# Editing a minibinder against a Bacteroidota sigma-70 factor

The binder covers a mostly helical surface of the RNA polymerase sigma-70 factor from Bacteroidota, where leucines and aromatic rings form a hydrophobic patch bordered by charged residues and an N-terminal loop.

Target sequence: MTLPVGNHSKEDLAKFRSIFDLYYETIRSFAYYKTGDVDLADDIVQEVFLKLWSNLKDVKEETVKAFLYTIASNTIKNHFKHQKVVYNFQKQDQNNNTEDEADSNLQQEELNRKLQDALAEIPEKAREVFLMNRIEGLTYADIAERLGLSVKAIEKRMSEALSILRSRISYKI

Starting binder: SELEEFARRMLELLAEEMSESKDPEDRRARRLMFRVVREIERAHRRGEPYTARRIRREFRRTGSPFVRYVIFFLILYRRALQ

Backbone model:
């Protein structure tokens, strides 16, 4: 990670603050929904926003929300990766999950980019419903109530988002 | 460390903005920030924990919009010292 040293720091800080104001609590809530642990959620959102800073130059306003959720999801996955290994040992399935973790960074970067691209293709209203359901953990009924829409309208938007994601991801997996 | 210098630099930039503000809550937040910096450093020298939860608690009654960013960089600073 390369931090900017001394140049444009005030301008960068202003950009960081504007994104922070929009998304910090949303990402914190997502991390809490995924982990069930307030302290861990706080650590995750802290890491997410540190990585935002490291990528501040490359982040675009129209995709920054999806970018932050991608980083948060990856941070959560990495946290539980160690616990998954412990759980598998306890099940006596010793299939030796010692694959080289050093190469996972390159694979993760490619997956992050593909996910960002796919999310950017989803119409904004459908992407919102997808994030509310899959990231915030809201039921279709909760989303319908919040947005003032029918459950059927939510199902339609979710179907659209999943269709786009499936077409992009099934192509690669 | 680079992370420590980064966090300190950002806190200094925030402190400059808070000192220039006419809002007394911003100036109070600035004073509180420097106190917490000293407390974090003291705890570090003693080998004692200074938790992120404690940092958030110190700012609960401060209504400055700067507090959100101050807390973020204080937690980063605390981490960098460890």
């Amino acid at each position: 990670m390369t931090l900017p040293v001394g140049n444009h720091s005030k301008e960068d800080l202003a950009k960081f603050r504007s994104i922070f104001d929009l998304y910090y609590e949303t990402i914190r809530s997502f991390a809490y929904y995924k982990t069930g642990d307030v302290d861990l959620a706080d650590d995750i959102v802290q890491e997410v926003f540190l990585k935002l800073w490291s990528n501040l130059k490359d982040v675009k306003e129209e995709t920054v929300k999806a970018f932050l959720y991608t980083i948060a999801s990856n941070t959560i996955k990495n946290h539980f990766k160690h616990q998954k290994v412990v759980y598998n040992f306890q099940k006596q399935d010793q299939n030796n999950n010692t694959e080289d973790e050093a190469d996972s960074n390159l694979q993760q970067e490619e997956l992050n980019r593909k996910l960002q691209d796919a999310l950017a293709e989803i119409p904004e209203k459908a992407r919102e419903v997808f994030l509310m359901n899959r990231i915030e953990g809201l039921t279709y009924a909760d989303i319908a109530e919040r947005l003032g829409l029918s459950v059927k309208a939510i199902e339609k938007r979710m179907s659209e988002a999943l269709s786009i994601l499936r077409s992009r991801i099934s192509y690669k997996i | 460390s680079e992370l420590e210098e980064f966090a300190r630099r950002m806190l200094e930039l925030l402190a400059e903005e808070m000192s220039e503000s006419k809002d007394p809550e911003d100036r109070r937040a600035r004073r509180l920030m420097f106190r917490v910096v000293r407390e974090i450093e003291r705890a570090h020298r003693r080998g004692e924990p200074y938790t992120a939860r404690r940092i958030r608690r110190e700012f609960r009654r401060t209504g400055s919009p700067f507090v959100r960013y101050v807390i973020f960089f204080l937690i980063l600073y605390r981490r960098a010292l460890q």

Binder helices 1 and 4 lie over target Leu13, Phe16, Phe20, Phe49, Leu50 and Trp53, while helix 3 reaches target Asp39 and Asp42. Every structure and change in binding here is computed, not measured. Each candidate edits the best design so far and is compared with it.

## Candidate 1

Problem: Binder Leu13 rests against target Lys10 and Leu13, while binder Arg68 touches target Phe20 and pairs with Asp21. What do L13G and R68Y do together?

Solution: The candidate scores far below the starting design. Binder Gly13 has no stable contact, and the pose shifts. Tyr68 meets target Phe20, Tyr24 and Glu25, hydrogen-bonding to the last, but the salt bridge is gone. Lost packing and lost charge pairing could both contribute.

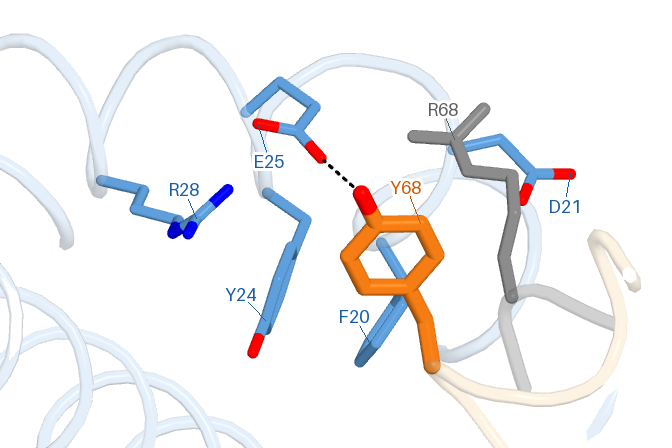
R68Y near target Phe20, Asp21, Tyr24 and Glu25, with the old side chain gray, the new one orange and target residues blue. Throughout, dashed lines are the polar contacts of just the one model drawn; the text counts only contacts that most of the models share.

## Candidate 2

Problem: Binder Glu17 and Arg79 form salt bridges with target Arg17 and Glu47, respectively. How do E17Q and R79H fare?

Solution: They are predicted to impair binding greatly. Gln17 loses steady contact, His79 lies against target Leu50, and the binder shifts. Removing both bridges may loosen its placement, though neither edit is isolated.

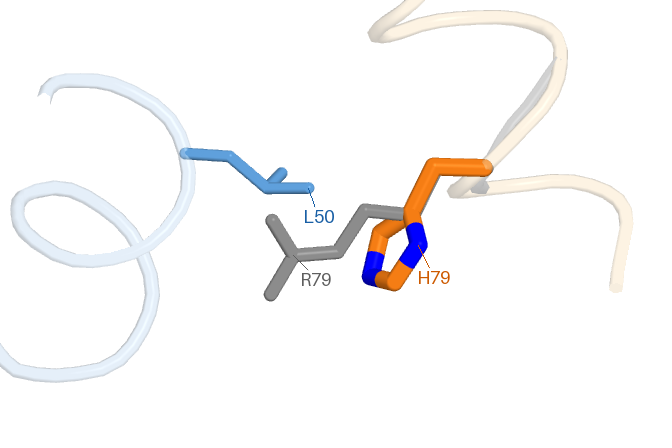
R79H beside target Leu50, with the old binder overlaid on the new pose.

## Candidate 3

Problem: Binder Leu76, in helix 4, sits against target Leu50. What follows from L76M?

Solution: It scores below the starting design. Met76 still meets target Leu50, so the contacts do not explain the drop; branched, less flexible leucine may simply fit better.

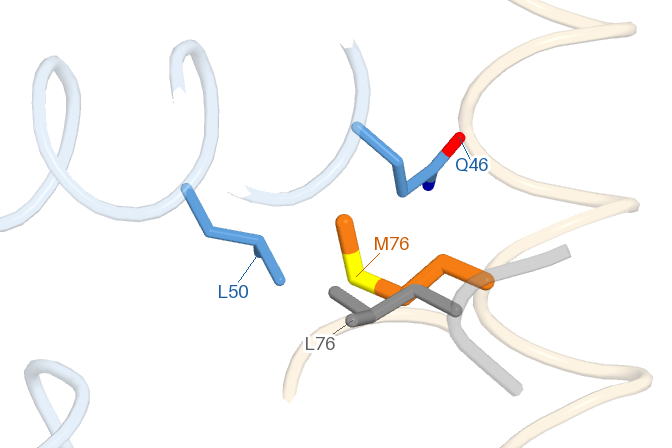
L76M beside target Gln46 and Leu50.

## Candidate 4

Problem: Binder Met10, in helix 1, touches target Trp53, while binder Arg60 sits in a loop without steady target contact. What do M10A and R60A do?

Solution: The pair is predicted to improve binding and is carried forward. Ala10 still touches target Trp53, which binder Phe73 now reaches too. Binder Arg9 hydrogen-bonds to the backbone of target His8 and binder Glu20 pairs with target Lys10, although binder Arg53 loses target Asp39. A smaller residue 10 may let the surfaces settle together, but R60A could share the credit.

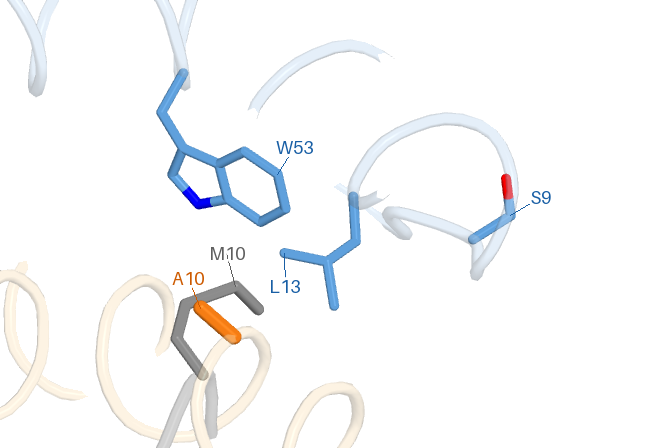
M10A among target Ser9, Leu13 and Trp53.

## Candidate 5

Problem: Binder Leu13 now contacts target His8, Ser9, Lys10 and Leu13. How does L13Q compare?

Solution: It scores below the best design so far. Gln13 only grazes target Leu13 and Arg17, suggesting that a polar amide cannot replace leucine's hydrophobic surface.

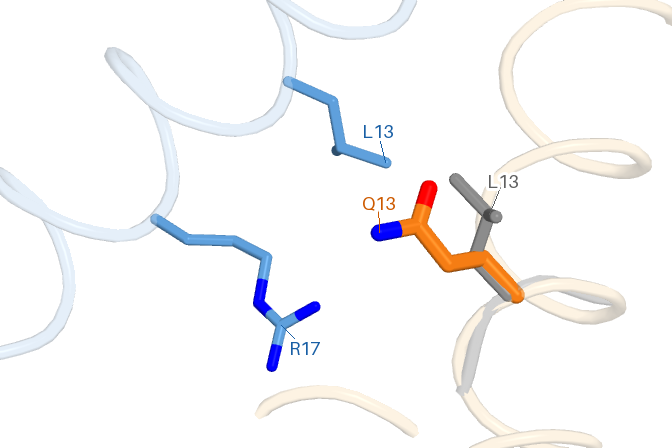
L13Q near target Leu13 and Arg17, with the old binder overlaid on the new pose.

## Candidate 6

Problem: Binder Ala10 touches target Trp53, and binder Glu17 now just brushes target Lys10 and Arg17. What happens with A10M and E17Q?

Solution: These edits are predicted to impair binding. Met10 contacts target Leu13 and Trp53, and Gln17 hydrogen-bonds to target Arg17, but binder Phe73 loses target Trp53. Methionine may obstruct that aromatic contact, or the lost negative charge may matter.

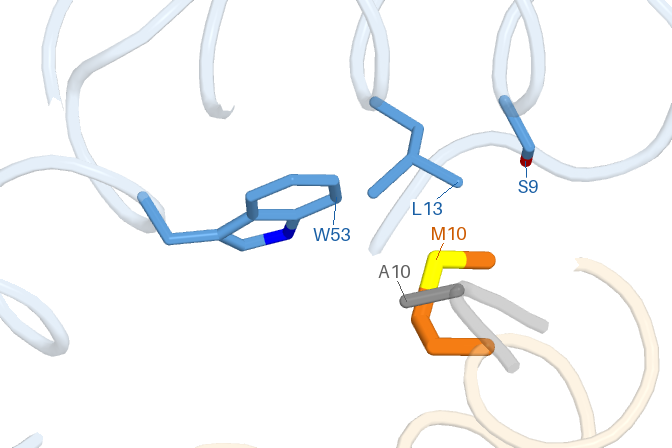
A10M among target Ser9, Leu13 and Trp53.

## Candidate 7

Problem: Binder Phe66, in helix 4, lightly touches target Arg17. What does F66P do?

Solution: The candidate scores below the best design so far. Pro66 makes no lasting contact, and helix 1 loses some packing against target Ser9 and Trp53. Proline's constrained backbone may disturb how the helices sit.

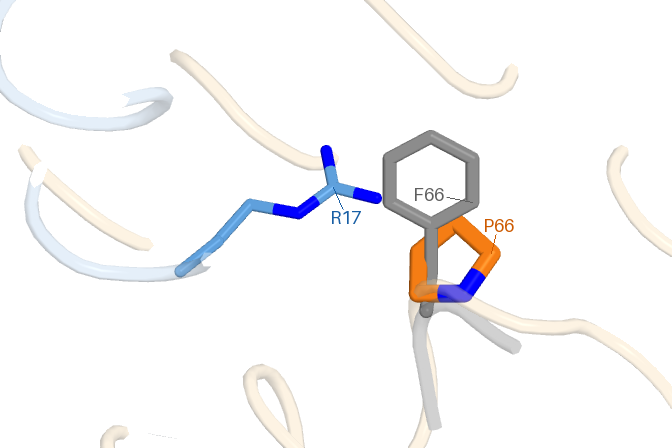
F66P near target Arg17.

## Candidate 8

Problem: Binder Phe6, in helix 1, lies against target Leu3, Trp53 and Ser54. What does F6G do?

Solution: It is predicted to improve binding and is carried forward. Binder Gly6 only skims target His8 and Trp53, but binder Leu14 gains target Arg17 and binder Phe72 gains target Leu50. Salt bridges to target Lys10 and Asp42 disappear. Removing the ring may allow better seating elsewhere.

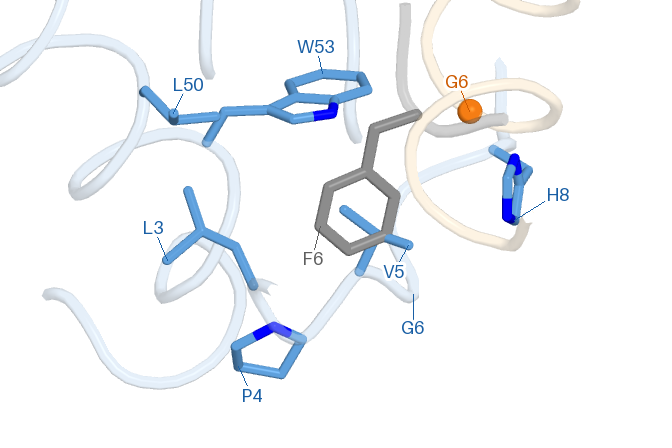
F6G near target Leu3, Val5, His8 and Trp53.

## Candidate 9

Problem: Binder Phe73 nestles against target Leu13, Phe16 and Trp53. How does F73L fare?

Solution: It scores about the same, and Phe73 stays. Leu73 scarcely reaches target Trp53, while binder Leu3 gains that contact and the packing around target Leu13 is rearranged. Helix 1 may be compensating for the smaller side chain.

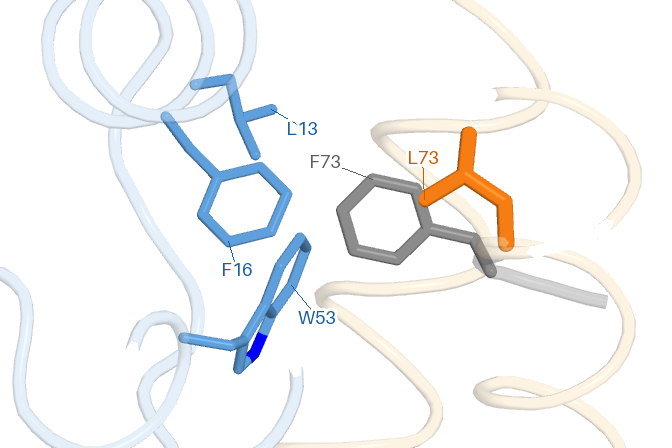
F73L among target Leu13, Phe16 and Trp53.

## Candidate 10

Problem: Binder Glu5, in helix 1, grazes target His8. What comes of reversing its charge with E5R?

Solution: Predicted binding hardly changes, and the edit is not kept. Arg5 has no steady target contact, and binder Arg9 loses target His8. This position seems peripheral.

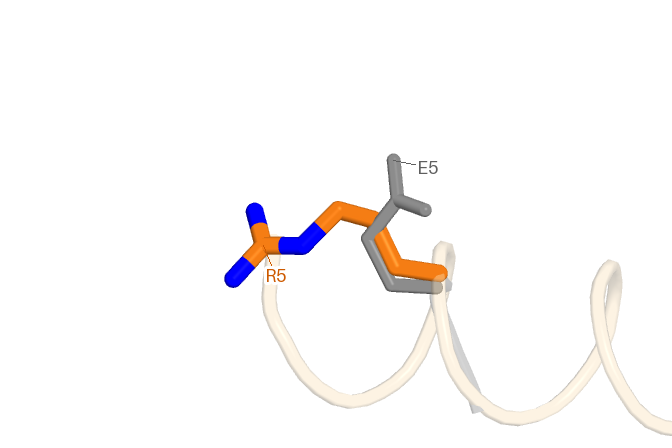
E5R, with the old binder overlaid on the new pose and no target residue close enough to draw.

## Candidate 11

Problem: Binder Gly6 skims target His8 and Trp53. Binder Tyr69 contacts target Arg17 and Phe20 and hydrogen-bonds to Asp21. What do G6M and Y69H do?

Solution: The candidate scores roughly level, so neither edit is retained. Met6 rests on target Trp53, while His69 keeps target Phe20 and hydrogen-bonds to Arg17 and Asp21. Histidine plausibly fills tyrosine's role as a polar ring, although the edits could offset each other.

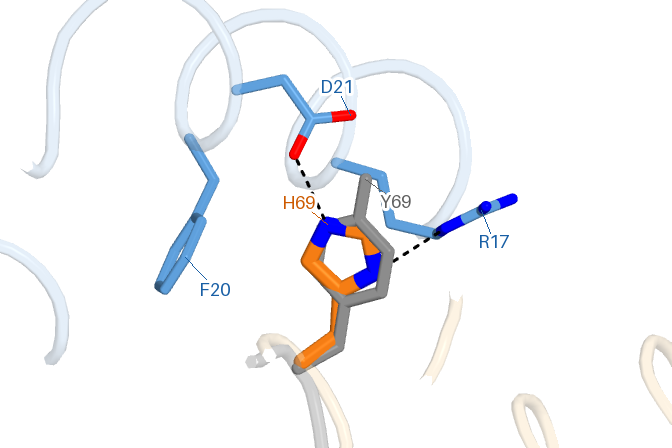
Y69H beside target Arg17, Phe20 and Asp21.

## Candidate 12

Problem: Binder Glu2, at the start of helix 1, touches target Val5. How does E2P compare?

Solution: Predicted binding is essentially unchanged, and Glu2 stays. Contacts with target Val5 and His8 are lost, apparently at little cost. Proline is often tolerated where a helix begins.

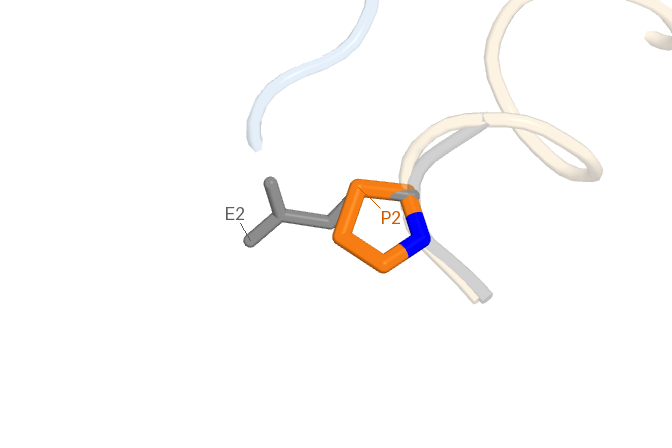
E2P, with the old binder overlaid on the new pose and no target residue close enough to draw.

## Candidate 13

Problem: Binder Glu16 brushes target Lys10, while binder Arg79 pairs with target Glu47 and touches Leu50. What follows from E16Q and R79S?

Solution: The pair scores about the same and is not kept. Neither new residue holds a target contact. The bridge to target Glu47 therefore looks dispensable here, hinting that its loss alone does not explain candidate 2.

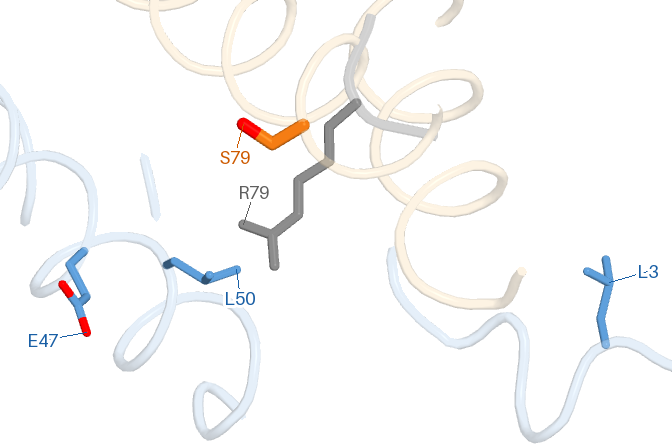
R79S near target Leu3, Glu47 and Leu50.

## Candidate 14

Problem: Binder Arg56, in helix 3, lies against target Asp42. What happens with R56M?

Solution: The edit is predicted to impair binding. Met56 has no stable target contact, and binder Leu14 and Phe72 lose target Arg17 and Leu50, respectively. Positive charge probably suits this acidic edge even without a steady salt bridge.

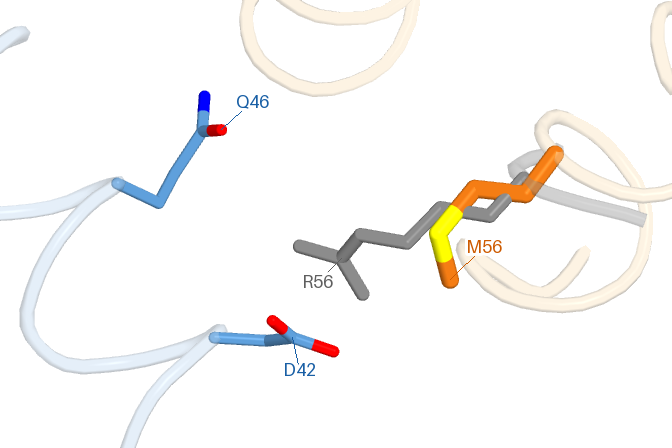
R56M near target Asp42 and Gln46.

## Candidate 15

Problem: Binder Leu14, in helix 1, contacts target Leu13 and Arg17. How does L14Y fare?

Solution: It scores below the best design so far. Tyr14 has the same partners, so the contacts offer no explanation; its larger ring may fit less comfortably.

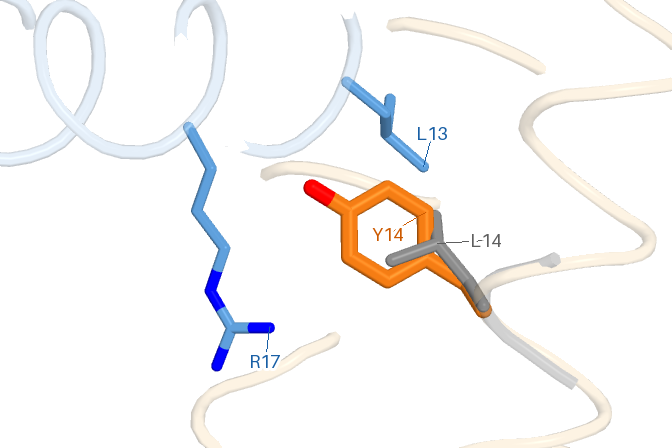
L14Y beside target Leu13 and Arg17.

## Candidate 16

Problem: Binder Leu13 rests on target Lys10 and Leu13, and binder Phe66 grazes target Arg17. What do L13Y and F66Y do?

Solution: Predicted binding stays about level, and neither edit is adopted. Both tyrosines keep their predecessors' contacts. Unlike glycine or glutamine, tyrosine probably supplies enough nonpolar surface at binder position 13.

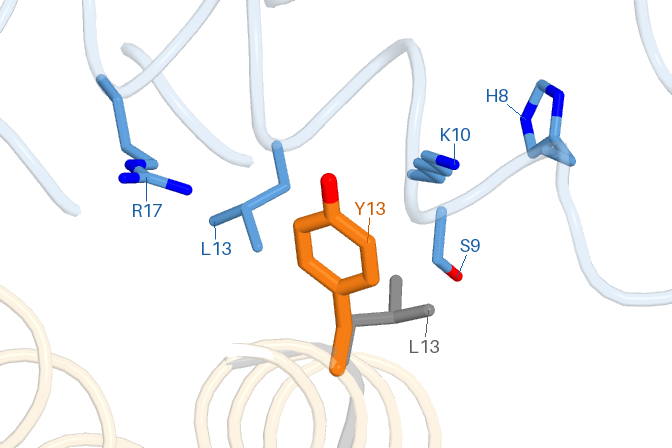
L13Y near target His8, Lys10, Leu13 and Arg17.

## Candidate 17

Problem: Binder Gly6 lightly touches target His8 and Trp53. What does G6H do?

Solution: It is predicted to impair binding. His6 hydrogen-bonds to the backbone of target Pro4 and contacts target Val5, Trp53 and Ser54, but the pose shifts. Binder Leu14, Arg56 and Phe72 lose target Arg17, Asp42 and Leu50, respectively. As with phenylalanine, a rigid ring may gain local contacts at the expense of overall fit, which flexible methionine may avoid.

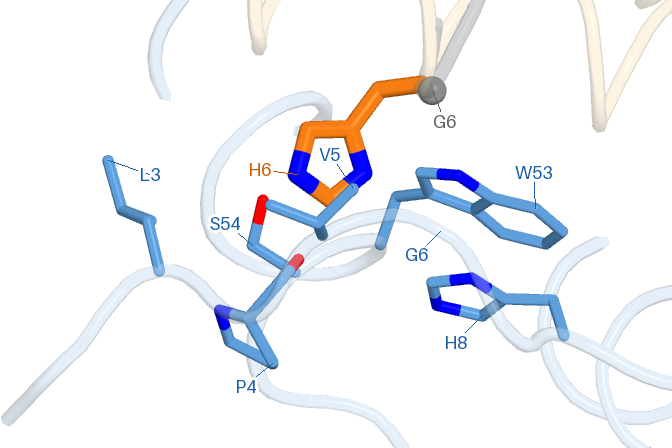
G6H near target Pro4, Val5, Trp53 and Ser54, with the old binder overlaid on the new pose.

## What this target wants

The best design overall is candidate 8, which carries F6G, M10A and R60A. It scores far above the start, and its interface is predicted with confidence.

Final binder: SELEEGARRALELLAEEMSESKDPEDRRARRLMFRVVREIERAHRRGEPYTARRIRREFARTGSPFVRYVIFFLILYRRALQ

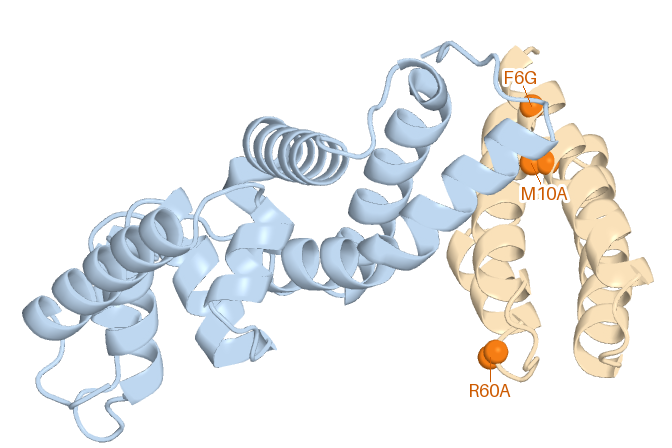
The final complex, with the target pale blue, the binder pale orange and side chains that differ from the start as orange spheres.

The predictions favor a hydrophobic core on binder helix 4. Phe72 spans target Phe16, Phe20, Gln46, Phe49 and Leu50, and binder Ile75 meets target Gln46, though neither is edited here. Binder position 76 prefers leucine to methionine, while 73 accepts phenylalanine or leucine. On helix 1, position 13 wants substantial nonpolar surface, and 14 prefers leucine to tyrosine.

Around the rim, the predictions favor binder Arg56 near target Asp42, and a hydrogen-bonding ring appears to suit binder position 69. Binder Glu17 and Arg68, paired with target Arg17 and Asp21, seem worth keeping, though the evidence comes from combined edits. Binder Arg79 appears more replaceable.

Near target Trp53, the predictions favor leaving room, with glycine at binder position 6 and possibly alanine at 10. They disfavor rings at 6, glutamine at 13, methionine at 56 and proline at 66.